# Designing a nanobody against an eIF-2B alpha subunit fragment

The target is a protein from Sulfurihydrogenibium azorense, annotated as the N-terminal region of initiation factor eIF-2B alpha subunit 1. The binding site spreads across several β-strands and their adjoining loops, and the binder is a 124-residue nanobody. All structures and outcomes here come from computational prediction, with no binding measured.

Target sequence: MQIKTHLKIDNSLSGYPLSIEEGKTATVKLITDQRMVADEKGLIHGGFIFSAADYCAMITVNHPNVVLGSSEVKFLKPLKLGQNAIFQSQVLSQEGKKVMVKVVGYIEDTNGQFFEGMFKCYILDKHVLE

Starting nanobody: QVQLQESGGGLVQAGGSLRLSCAASGRTDNLFAMGWFRQAPGKEREFVATVFWNNGYPVYADFVKGRFTLSRDNAKNMVYLQMNSLKPEDTAVYYCGAKDILRSADPDDFAHYWGQGTQVTVSS

A model of the two together, with the target as the first chain:
Amino acid sequence: MQIKTHLKIDNSLSGYPLSIEEGKTATVKLITDQRMVADEKGLIHGGFIFSAADYCAMITVNHPNVVLGSSEVKFLKPLKLGQNAIFQSQVLSQEGKKVMVKVVGYIEDTNGQFFEGMFKCYILDKHVLE
Amino acid sequence: QVQLQESGGGLVQAGGSLRLSCAASGRTDNLFAMGWFRQAPGKEREFVATVFWNNGYPVYADFVKGRFTLSRDNAKNMVYLQMNSLKPEDTAVYYCGAKDILRSADPDDFAHYWGQGTQVTVSS
């Protein structure tokens, strides 16, 4: 499936797409590295976790003019340097240009769910900066 | 509202194989993940393998990669765990677990629904 949005994203910071079924589901893998660490104990900053989850939601909608309007998220467990995360999305509903996407995140080698989010996405008529 | 039924456990010699099955029934239209967990005596329940229902993407614990294979049959609402090269440390009760996309996560639960478990015993 061809990605049509967020084409300038740095996959090393916001995750690698593993699979996409446009308008339905996507899978993104976040590989942690030193740039994402928040403290000396190796805690991964939640901003990078959110970035990968949002990227997962954006490529699920996969429209050139998609934007995130709002989200509600839960950080359920910490992610540490050296762990990898898998984000899985599912479209829950679409009402015109509004697409509701649920994203869940798992720590790969433990299957510990550490993230859950609801992403309200909007498909605009033109790029948001225009 | 969802029932999970495991089968396929038993006694096997080290180096042997077993295939576990889990059938989901009831209100299954909102399941998004289904998989296997295990619990040895005196230890906490641990993740083994899970598959995402919509696209079949599998996730494995490191300690079972290369030995265990997870597969699914969506038409029958089944997941299977093929366990090869079994070791005595694989001895545990194996539980099928499933998650519902509409239910919120609980930090202390790996699944919203659980089976009753099936015993796997690997003898030397």

Residues are numbered sequentially along each chain rather than by an antibody scheme. Mutations are always in the nanobody. Each variant is built on and compared with the reference, the best design so far, which is initially the starting nanobody.

## CDR3 and CDR2 over the strands and loops

The R103E variant is predicted to bind no differently from the reference. This CDR3 position only grazes target K102 and E116, whether it holds arginine or glutamate, which probably explains why reversing its charge matters so little. The mutation is not kept.

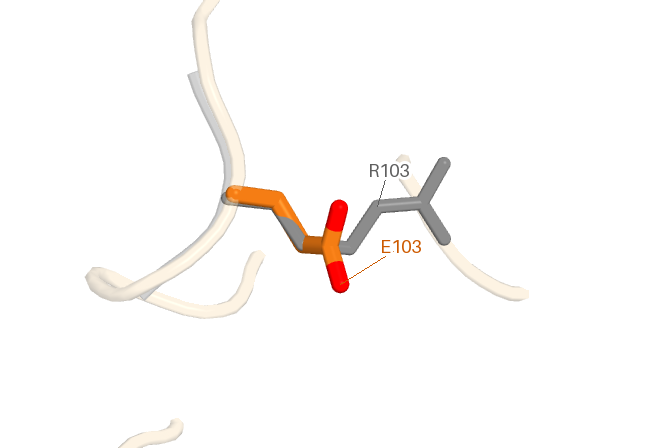
R103E, with no target residue near enough to draw; close-ups show old side chains in gray, new ones in orange and target residues in blue. Each close-up shows one of several predicted models, with close polar atoms joined by dashes; the discussion ignores those that don't recur across predictions.

Swapped into the reference, T50Y+F52L is predicted to impair binding. In the reference CDR2, T50 packs against and hydrogen-bonds to target N111, while F52 lies on target I86, Q88 and Y106. The variant cannot be placed confidently on the target. Tyrosine may crowd the first site, or leucine may cover the second poorly, but the two effects cannot be separated. Both mutations are dropped.

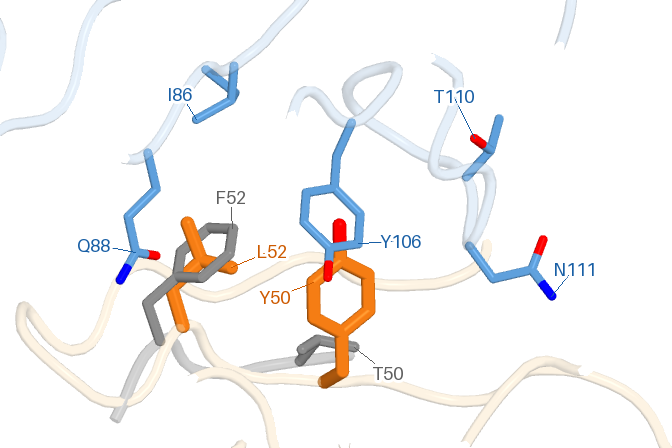
T50Y+F52L, with target I86, Q88, Y106, T110 and N111.

Grafting A105R onto the reference loosens its predicted grip. A105 in CDR3 rests against target Q113, and its backbone hydrogen-bonds to target E116. With arginine, no reliable binding geometry emerges. A backbone that approaches so closely may leave little room for a long side chain, even with an acidic partner nearby. Alanine stays.

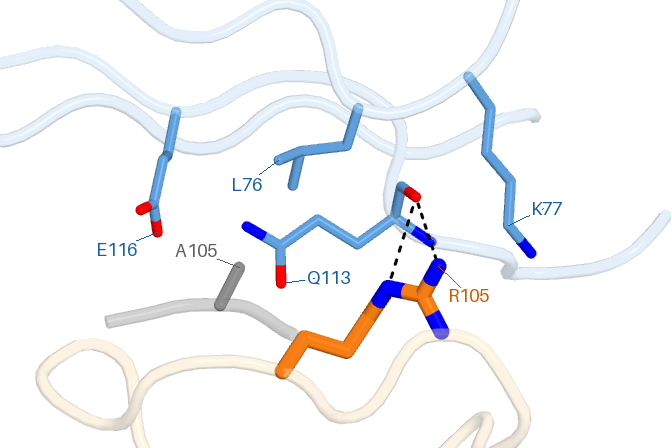
A105R, with target L76, K77, Q113 and E116.

Y57L is best called neutral for predicted binding. The CDR2 tyrosine lies against target L18 and I86, whereas leucine finds no steady partner, and nanobody F47 and F52 also lose some packing. The contacts do not explain why these losses cost so little. The reference is unchanged.

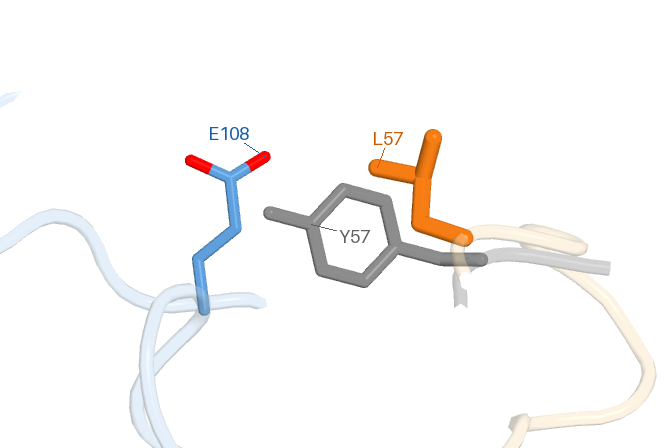
Y57L, with target E108 and the old nanobody overlaid on the new pose.

## The edges of the site

Predicted affinity increases following N54L. The CDR2 asparagine touches target T25, and leucine keeps that contact while also reaching target Q90. Nearby, nanobody F32 gains contact with target Q90, and nanobody I101 with target L92. Leucine plausibly suits this spot because it can pack against the carbon portions of polar side chains without burying an amide of its own. This variant becomes the reference.

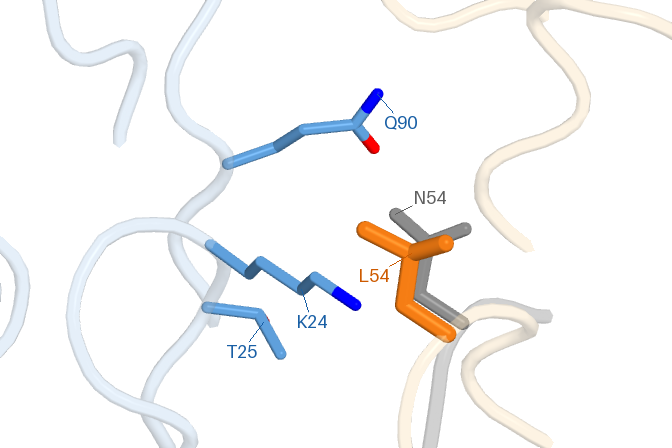
N54L, with target K24, T25 and Q90.

After P107V, the nanobody is expected to bind more tightly. The CDR3 proline barely reaches target K77, while valine settles against both L76 and K77 in that target loop. The added nonpolar contact may account for the gain, as may a backbone freed from the proline ring. Although nanobody F32 loses its contact with target Q90, P107V joins N54L in the reference.

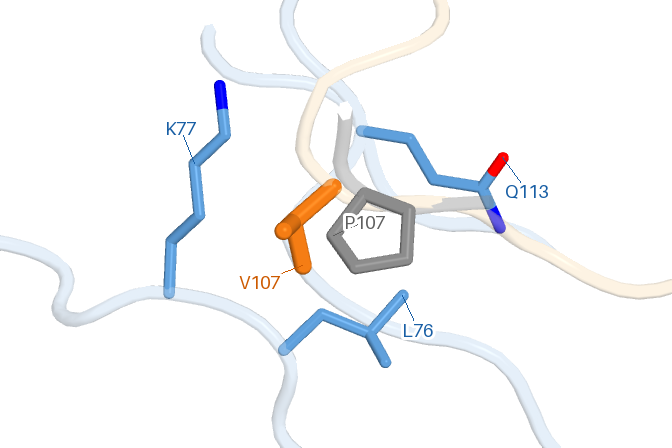
P107V, with target L76, K77 and Q113.

The F110L variant is a weaker predicted binder than the reference. F110 in CDR3 lies against target N111 and G112, but leucine makes no lasting contact, and nanobody K99 stops packing on target Y106. Glycine leaves the target backbone exposed, and a flat ring probably covers it better than a branched side chain does. Phenylalanine is retained.

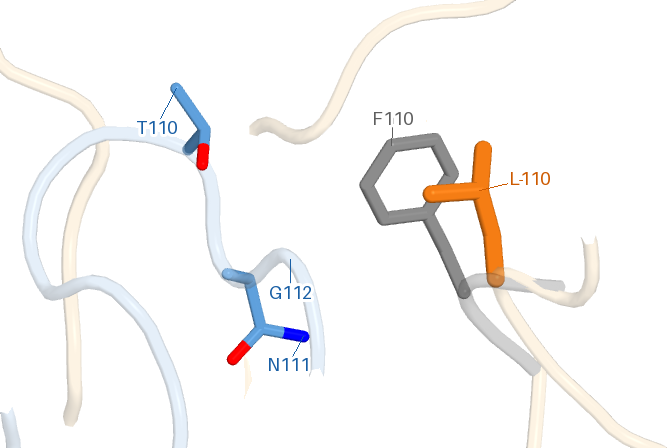
F110L, with target T110, N111 and G112.

## The strand face and its surroundings

Introducing F32T+T50L sharply impairs predicted binding. F32 in CDR1 spans target Q88, V104 and Y106, whereas threonine only brushes target Q90. At nanobody position 50, leucine still touches target N111 but cannot supply the threonine's hydrogen bond. Either loss could contribute, and neither mutation is kept.

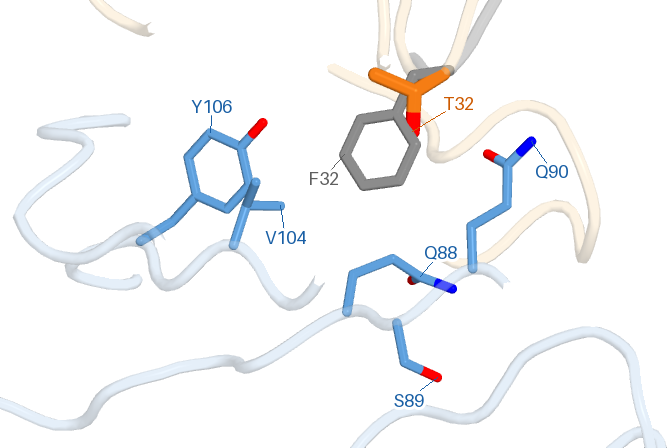
F32T from the F32T+T50L variant, with target Q88, S89, Q90, V104 and Y106.

Placing L54N+I101S on the reference greatly loosens its modelled grip. The first mutation undoes the earlier gain beside target T25 and Q90. The second removes a CDR3 isoleucine that packs against target Q90, L92 and K102 and forms a backbone hydrogen bond to that lysine. The model finds no dependable pose. Since the starting design docks with N54, the small, polar serine is a suspect, but it is not tested alone. The pair is discarded.

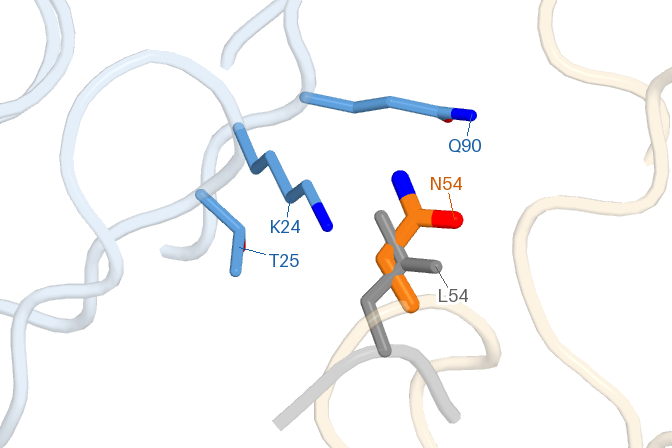
L54N from the L54N+I101S variant, with target K24, T25 and Q90.

F52M+Y57D counts as a heavy loss for predicted binding. Methionine keeps the contact with target Y106 and touches target N111, but gives up target I86 and Q88. Aspartate abandons target L18 and T27, where the tyrosine sits in the current reference, and merely grazes target N111. The nanobody shifts, and its F32 loses target Q88 and Y106. Removing both rings may deprive CDR2 of the surface that seats it, though their separate roles are unresolved. The reference stands.

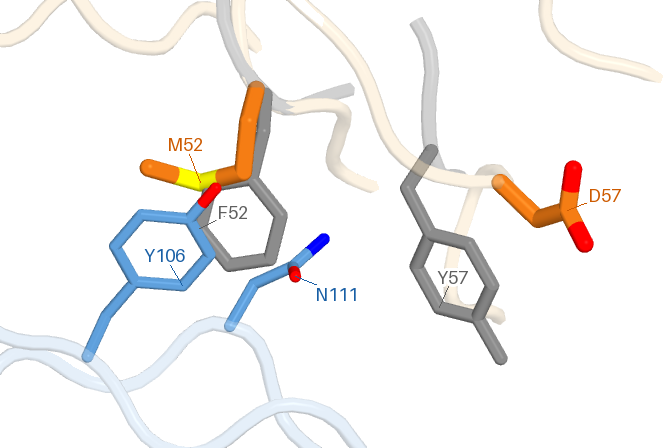
F52M+Y57D, with target Y106 and N111 and the old nanobody overlaid on the new pose.

Computed affinity falls steeply following N55Y. The CDR2 asparagine packs against target T25 and hydrogen-bonds to target T27. Tyrosine makes contacts of its own, lying against target L18, T27 and I86 and hydrogen-bonding to target E108. However, the pose shifts, and nanobody F32 and F52 both lose target Q88. The larger residue seems to win local contacts at the expense of the overall fit, so N55 stays.

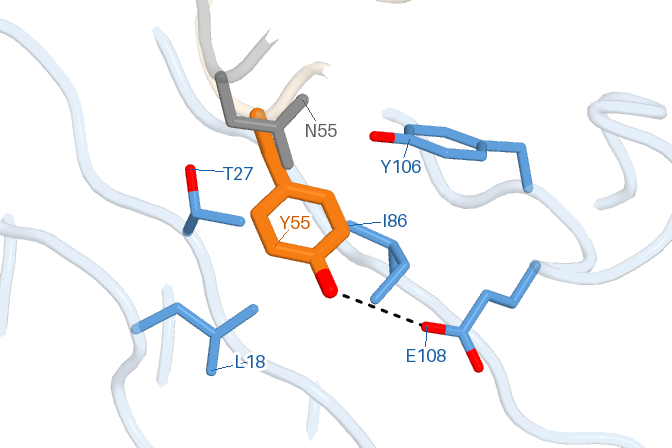
N55Y, with target L18, T27, I86, Y106 and E108 and the old nanobody overlaid on the new pose.

## The contacts of CDR2 and CDR3 on either flank

After F110G, the nanobody is expected to bind more loosely. Glycine has no side chain to cover target N111 and G112, and nanobody F32 and K99 both lose their packing on target Y106. A new backbone hydrogen bond between framework D62 and target D109 apparently cannot compensate. As with leucine, the result suggests that the ring also supports neighbouring contacts. The mutation is rejected.

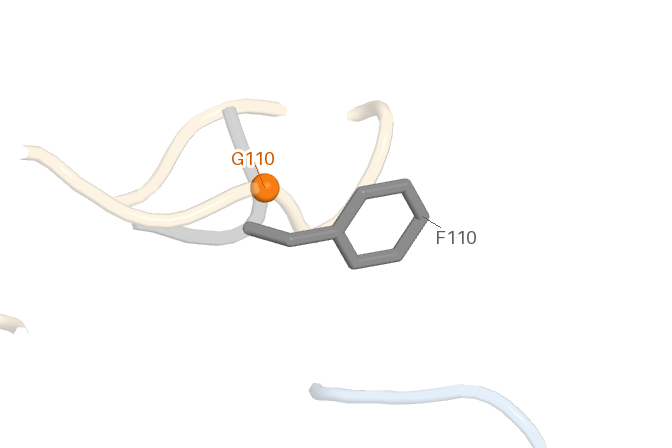
F110G, with the old nanobody overlaid on the new pose and no target residue near enough to draw.

The Y57F+A105G variant is predicted to be a much stronger binder than the reference. Phenylalanine keeps the tyrosine's packing on target L18 and T27. Glycine gives up the contact that alanine now makes with target L76, but preserves the backbone hydrogen bond to target E116. Elsewhere, nanobody F32, N55 and V59 gain contacts with target Q90, E21 and I86, respectively. Trimming a hydroxyl and a methyl may let the surfaces settle together, although neither mutation can be credited alone. Both enter the reference.

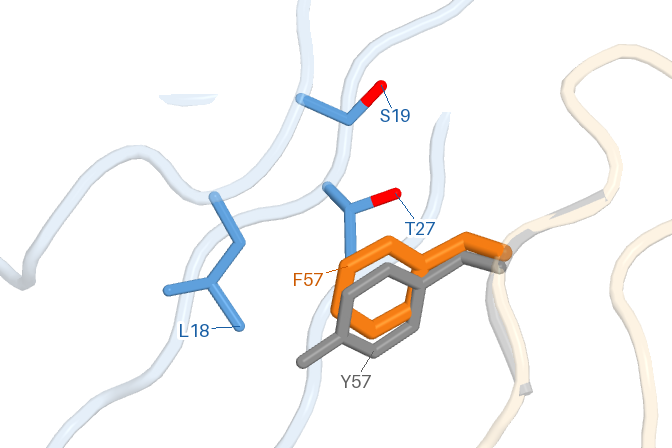
Y57F from the Y57F+A105G variant, with target L18, S19 and T27.

Swapped into this reference, F110Y does not appreciably alter predicted binding. Tyrosine covers target N111 and G112 just as phenylalanine does. Together with the leucine and glycine variants, this suggests that the ring is what matters and the hydroxyl is merely tolerated. F110 remains.

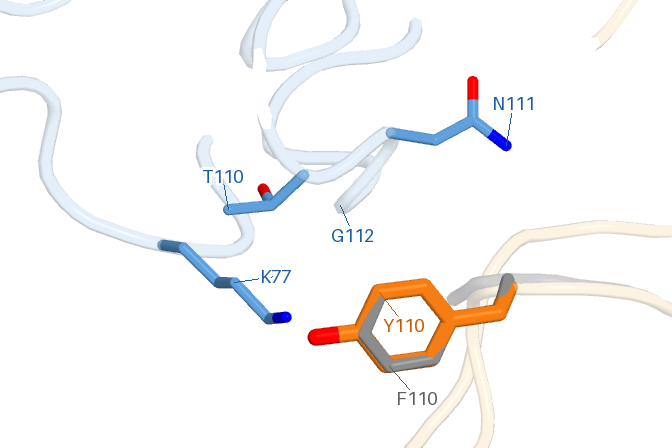
F110Y, with target K77, T110, N111 and G112.

Grafting F57W+I101V onto the reference markedly weakens its predicted grip. Tryptophan keeps target L18 and T27 and adds target S19, but nanobody F52 loses target I86 and nanobody N55 loses target E21. Valine retains target Q90 and L92 and the backbone hydrogen bond to target K102, yet no longer packs against that lysine. These modest changes do not clearly explain so large a drop, which could stem from either mutation. Neither is adopted.

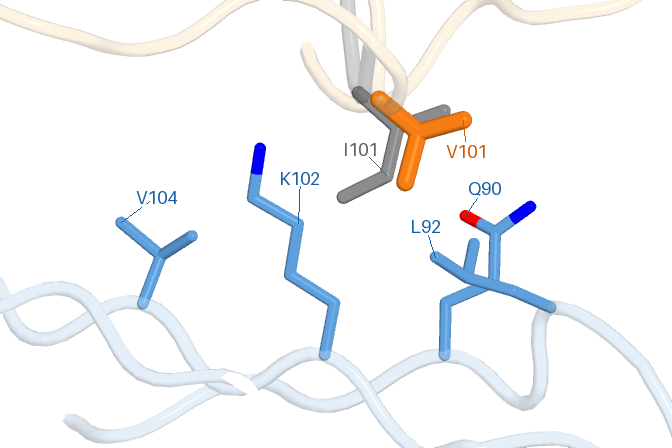
I101V from the F57W+I101V variant, with target Q90, L92, K102 and V104.

## What the target wants from a binder

The best design carries N54L+Y57F+A105G+P107V. It is predicted to bind far better than the starting nanobody, and its interface is modelled with confidence.

Final nanobody: QVQLQESGGGLVQAGGSLRLSCAASGRTDNLFAMGWFRQAPGKEREFVATVFWLNGFPVYADFVKGRFTLSRDNAKNMVYLQMNSLKPEDTAVYYCGAKDILRSGDVDDFAHYWGQGTQVTVSS

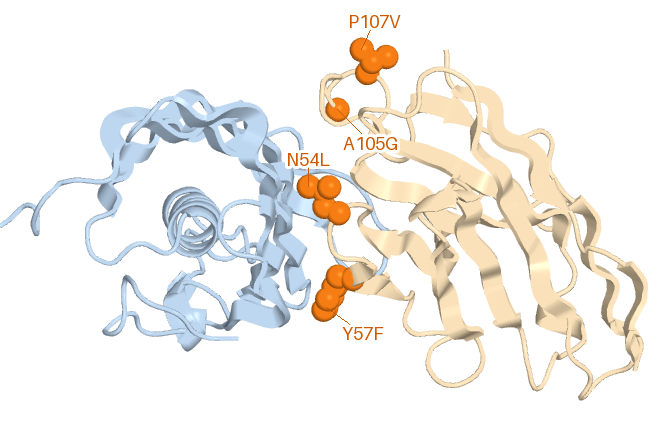
The final complex, with the target in pale blue, the nanobody in pale orange and side chains that differ from the start as orange spheres.

On the strand face, the predictions favor aromatic and aliphatic cover. Nanobody F32 and F52 together cover target I86, Q88, Q90, V104 and Y106, while nanobody I101 packs against target Q90, L92 and K102. Every variant that replaces one of these three fares worse, although each also carries a second mutation. At the edge, nanobody position 54 favors leucine over asparagine, and position 55 favors its compact asparagine, which hydrogen-bonds to target T27 and Q88. Phenylalanine serves at nanobody position 57, though a ring is not essential there in the starting design.

On the target loops, the predictions favor phenylalanine or tyrosine at nanobody position 110, over target N111 and G112, with framework F37 and F47 also meeting target N111. Nanobody position 105 appears to suit a small residue whose backbone can reach target E116. Valine is favored over proline at nanobody position 107, although its packing is not among the final model's contacts. Polar links complete the interface: nanobody D106 and D109 form salt bridges with target K74 and K77, and nanobody K99 and S104 hydrogen-bond to target Q113 and E116.

The predictions argue against tyrosine at nanobody position 55, arginine at 105 and loss of the ring at 110. More tentatively, they discourage replacing T50 with a larger residue or shrinking the side chains that cover the strands.